# Mutating a minibinder against a PVC group nucleotidyltransferase

The starting design is a 68-residue helical minibinder that rests mainly by its third helix against a nucleotidyltransferase from the PVC group. All structures and binding outcomes described here are computational predictions, not measurements.

Target sequence: MRSDSISYIFDVAGNQLPHAGVDFLMIGGHAVNYYGFSRATIDVDFIVAAEDMGTVRTVMKEAGFSNISQSENVVFFNKPGTPVRVDFLQVDADTIRALLSDAHAVEYGGSTIKVPSLNDLISMKLFALKNGTAERWEKDFPDIAHLAAENNLDPEQDLKPLCERFADEGIYSKLAARIKELDHD

Starting design: MESLLEIYKEAKKNGDSVEEIIEAAKEYINEFPEDYDDDGDDDDEYDYRRDRDSLFLAAMILLFQAAR

Binder residues F56, M60, L63 and F64 lie along the target's helical surface around M124, F127 and A128, while S54, A58, I61 and L62 meet its strands around F76, L89 and V91. The preceding binder loop approaches target R85, and the terminal R68 pairs with target D102 and D120. Each mutant is compared with the parent sequence, meaning the best design so far. Mutations always refer to the binder.

## 1. L4K, I22L, Y46D

L4 in the first helix makes a backbone hydrogen bond to target N73, I22 in the second touches target F127 and N131, and loop residue Y46 touches target S69. Predicted affinity is far lower, and the mutant is dropped. It cannot be placed reliably on the target, so contacts cannot show which mutation is responsible.

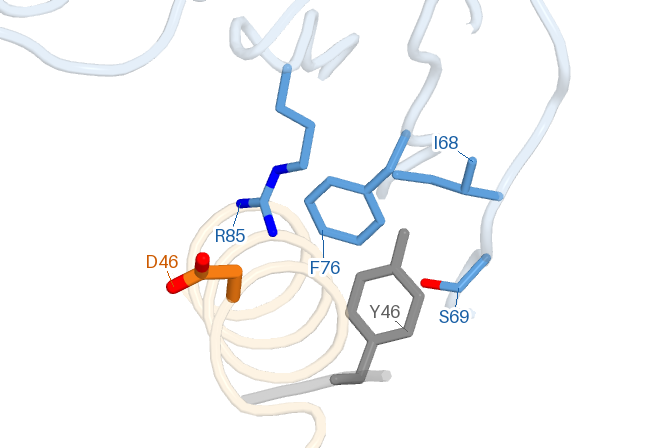
Y46D overlaid on the parent's pose near target I68, S69, F76 and R85, with the old side chain gray, the new one orange and target residues blue. Dashes in these pictures mark polar contacts in a single prediction; only those that persist from model to model count as bonds in the text.

## 2. L62E, A67T

In the third helix, L62 rests on target V91 and A67 on target F127. The pair is predicted to diminish binding and is discarded. E62 hydrogen bonds to target D92 and T95, and T67 adds a backbone bond to target R165, but binder I61 loses target V91. A carboxylate between a valine and an aspartate may cost more than these bonds return.

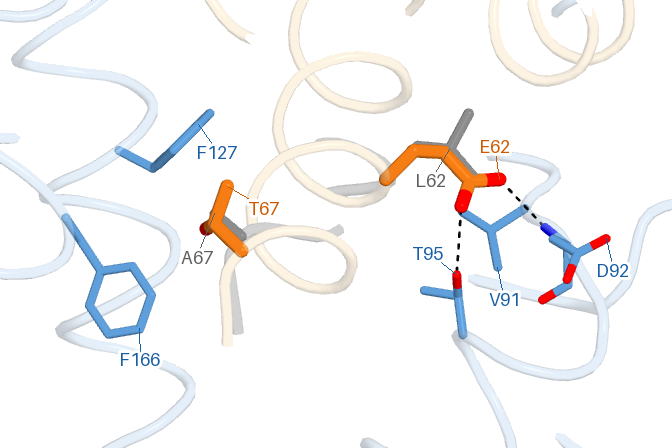
L62E and A67T with target V91, D92, T95, F127 and F166.

## 3. S3T, A58Q

S3, near the amino terminus, grazes target N73, and A58 in the third helix touches target L89. Predicted affinity rises, and this mutant becomes the parent sequence. T3 meets target E72, while Q58 touches target V74 and L89 and hydrogen bonds to the backbone of N73 and Q90. The longer side chain plausibly fills space that alanine leaves open, although neither mutation is tested alone.

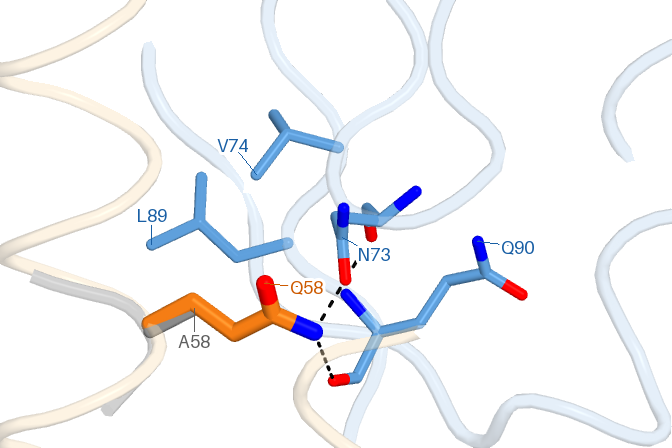
A58Q with target N73, V74, L89 and Q90.

## 4. R50K, D53V

Loop residue R50 pairs with target D43 but lies against the like-charged target R85. D53, in the third helix, pairs with target K139 near E135. Predicted affinity is lower, so the parent stays. Both salt bridges disappear, V53 only brushes target R136, and K50 still crowds R85. Losing attraction while keeping that repulsion is a likely cause.

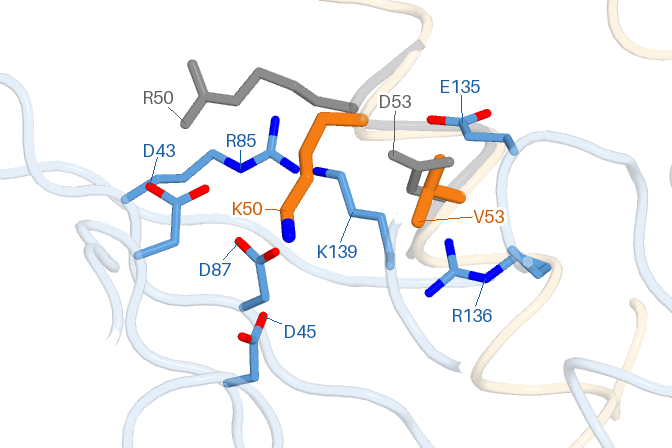
R50K and D53V with target D43, R85, E135, R136 and K139.

## 5. R50Y, F64Y, Q65V

R50 sits by target D43 and R85, F64 lies against target S123, M124, F127 and F166, and Q65 touches target T95. The combination is predicted to boost binding and is carried forward as the new parent sequence. Y50 makes little contact but removes the positive charge beside R85. Y64 keeps the aromatic packing and hydrogen bonds to target D120, while V65 reaches target L99. Charge relief and added nonpolar contact may both contribute, but their shares are unresolved.

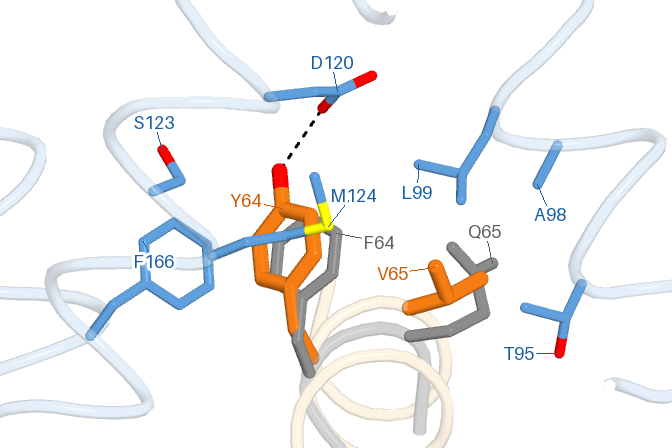
F64Y and Q65V with target T95, L99, D120, S123, M124 and F166.

## 6. L62F, Y64W

L62 contacts target V91 and T95, and Y64 lies against the target's helices, bonded to D120. Predicted affinity is essentially unchanged, and the parent is retained. F62 keeps the same partners. W64 gives up the hydrogen bond and touches target L99, which binder V65 loses. Both sites appear to accept larger aromatic groups without net gain.

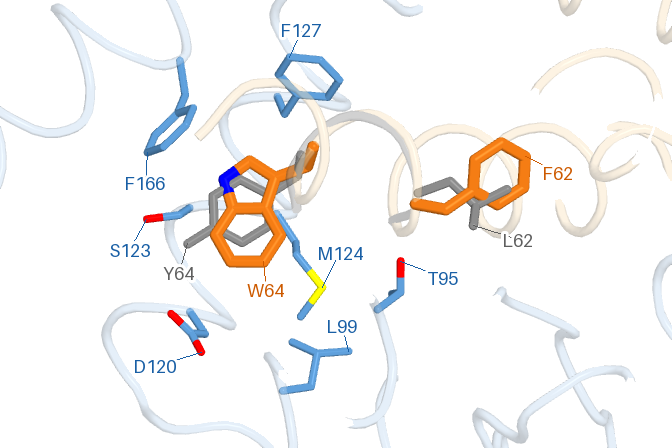
L62F and Y64W with target T95, L99, D120, M124, F127 and F166.

## 7. Y50I, D51W

In the loop, Y50 skims target S71, while D51 touches target F76 and forms a salt bridge with R85. Predicted affinity falls, and neither mutation is kept. I50 reaches F76 and W51 spreads over target S69, Q70, S71, V74 and F76. The extra packing apparently cannot replace the lost salt bridges from D51 to R85 and from binder D53 to target R136.

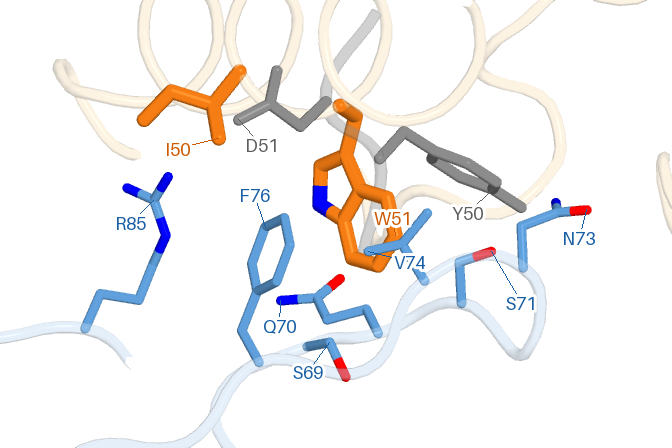
Y50I and D51W with target S69, Q70, S71, V74, F76 and R85.

## 8. Y48M, L55T

Loop residue Y48 leans on target I68 and R85, and L55 in the third helix touches target N73. Predicted affinity holds about level, leaving the parent in place. T55 still meets N73, whereas M48 finds no stable partner, suggesting that the tyrosine's contacts are dispensable. Binder D53 also loses its salt bridge to target K139 without evident net cost.

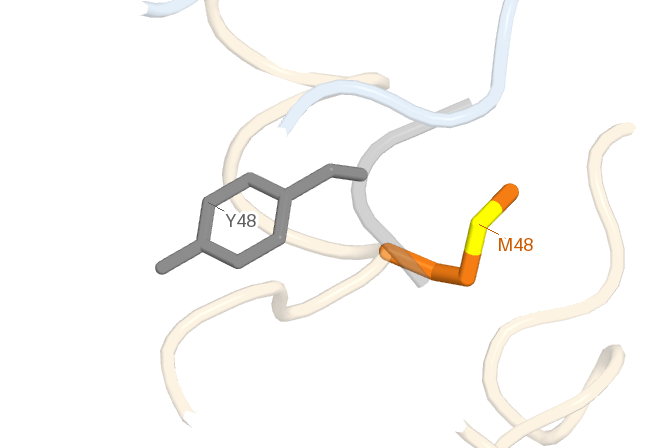
Y48M, with the parent binder overlaid on the mutant's pose and no target residue near enough to draw.

## 9. T3H, D51I

T3 touches target E72, and D51 contacts target F76 and R85. This mutant has lower predicted affinity and is set aside. H3 gains a hydrogen bond to target N73, and I51 keeps the F76 contact but cannot pair with R85. As with D51W, the missing negative charge is a plausible cause.

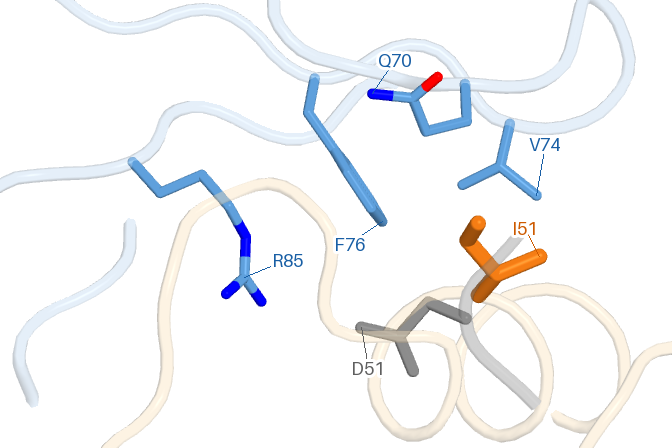
D51I with target Q70, V74, F76 and R85.

## 10. T3Y, R68A

T3 lies on target E72. The terminal R68 forms a salt bridge with target D120 and hydrogen bonds involving target A98 and R165. These mutations are predicted to diminish binding and are not adopted. Y3 adds contact with target N73. A68 keeps the backbone bond to R165 and touches target F166, but loses A98 and D120, which probably matters more.

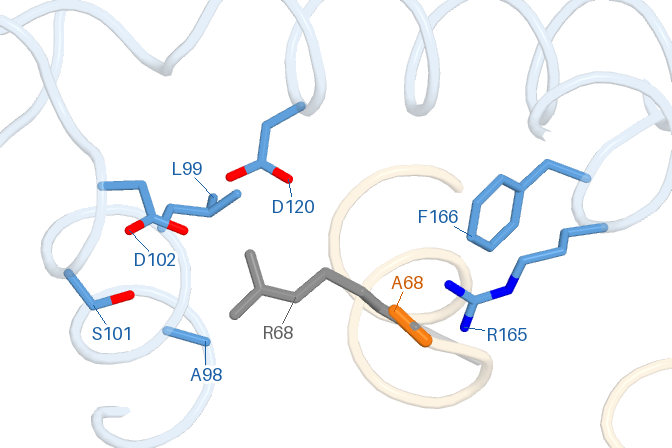
R68A with target A98, D102, D120, R165 and F166.

## 11. D51Q, L55R

D51 engages target F76 and R85, while L55 rests on target N73. Predicted affinity falls sharply, and the parent stands. Q51 only grazes target Q70 and S71, and R55 scarcely reaches N73. Binder L4 and Y28 also lose N73, and binder K26 loses target N131. Removing the R85 salt bridge while adding a long, charged side chain may unsettle the whole pose.

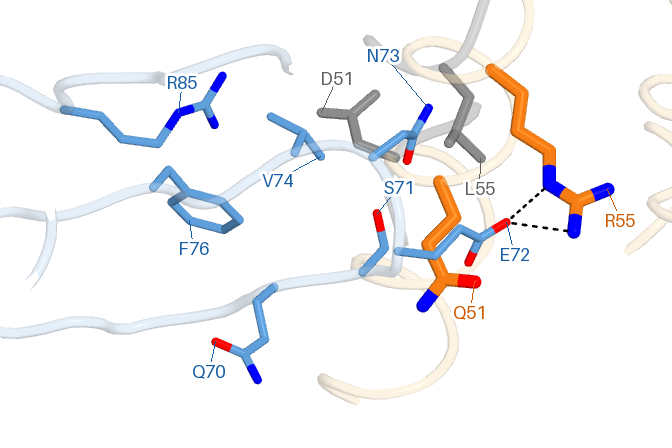
D51Q and L55R with target Q70, S71, N73, F76 and R85.

## 12. S54L, F56M, Y64F

Along the third helix, S54 touches target V74 and F76, F56 covers target A128, N131, G132 and R136, and Y64 bonds to target D120. There is little change in predicted affinity, so the parent continues. L54 adds target D87, M56 shifts to target G132 and T133, and F64 keeps its packing without the hydrogen bond. Unless the effects cancel, the ring at position 64 matters more than its hydroxyl.

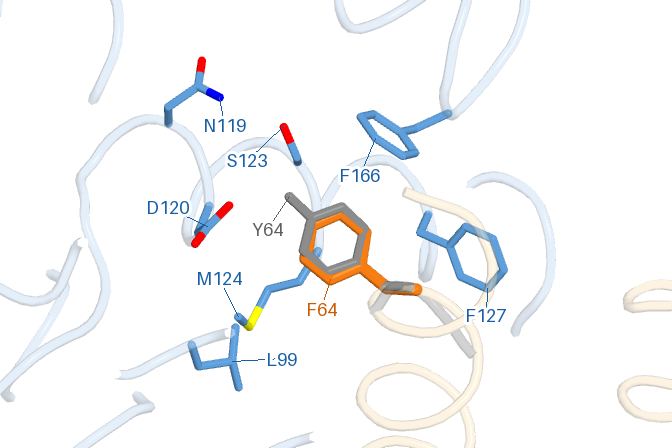
Y64F with target D120, S123, M124, F127 and F166.

## 13. Y48M, F56E

Y48 contacts target I68 and R85, and F56 spans the target surface from A128 to R136. Predicted affinity stays about the same, and the mutant is not taken forward. M48 again makes little contact. E56 hydrogen bonds to target T133 and pairs with R136, so polar interactions seem able to replace aromatic packing here.

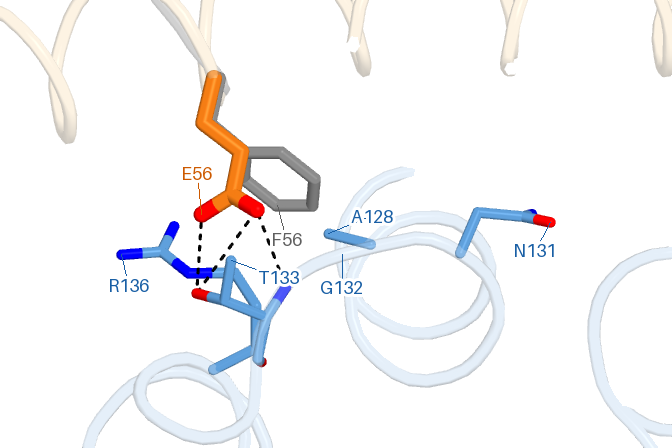
F56E with target A128, N131, G132, T133 and R136.

## 14. Y46V, Q58L, A67V

Y46 brushes target R85, Q58 bonds to the backbone of target Q90, and A67 lightly touches target F127, R165 and F166. Predicted affinity hardly moves, and the parent remains. V46 has no lasting contact, L58 rests on target L89, and V67 touches F166 and bonds to R165 through its backbone. Nonpolar packing at position 58 may substitute for the hydrogen bond.

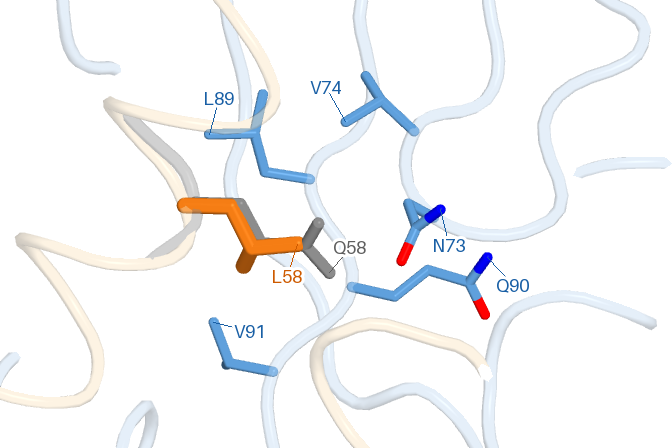
Q58L with target N73, V74, L89, Q90 and V91.

## 15. Q58D, L62Q, Y64I

Q58 bonds to target Q90, L62 covers target V91 and T95, and Y64 contacts the target patch around D120 and F127. The set is predicted to diminish binding greatly and is rejected. D58 hardly reaches target L89, Q62 places a polar group on V91, and I64 loses D120. Binder D51 also separates from target F76 and R85. Poorer fit along the helix probably shifts the loop, though no single mutation can be blamed.

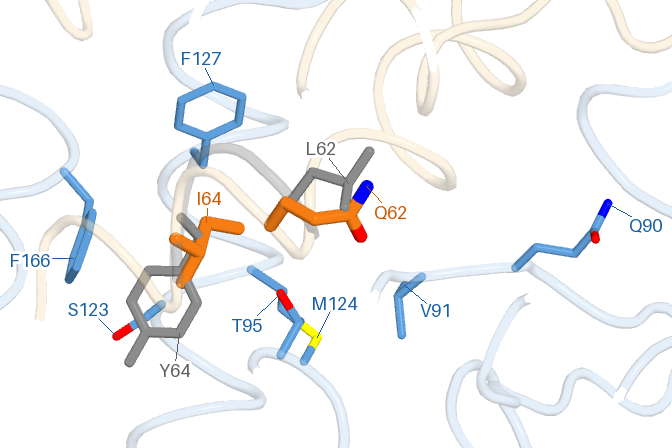
L62Q and Y64I with target V91, T95, M124, F127 and F166.

## Final design and target preferences

Mutant 5 is the best design overall, carrying S3T, R50Y, A58Q, F64Y and Q65V. Its modelled interface is confident, and its predicted affinity is far higher than that of the starting design.

Final design: METLLEIYKEAKKNGDSVEEIIEAAKEYINEFPEDYDDDGDDDDEYDYRYDRDSLFLQAMILLYVAAR

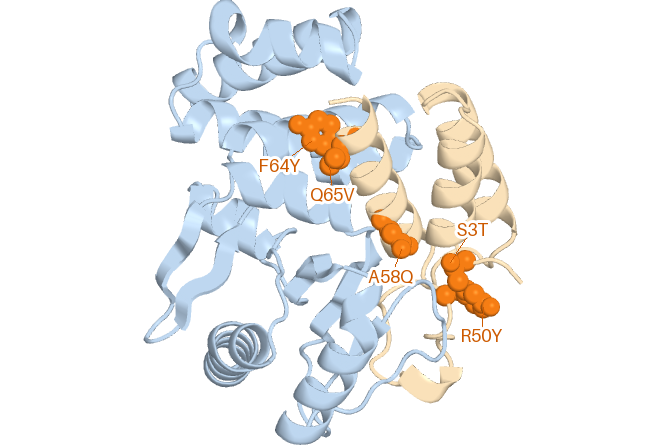
The final complex, with the target pale blue, the binder pale orange and side chains that differ from the start as orange spheres.

Because every mutant combines mutations, preferences at single positions are inferred. The predictions favor a largely nonpolar third helix against target L89, V91, M124 and F127, with leucine or phenylalanine at binder position 62, an aromatic ring at 64, glutamine or leucine at 58, and possibly valine at 65. Binder L57, M60, I61 and L63 complete this face but are never varied.

Around that core, the predictions favor aspartate at 51 for target R85, arginine at 68 for target D120, and probably aspartate at 53 for target R136 and K139. Positions 46, 48, 54 and 56 accept some substitutions. The features to avoid appear to be a positive charge at 50 or 55, aspartate at 58, a polar side chain at 62, and any exchange of the D51 salt bridge for extra packing.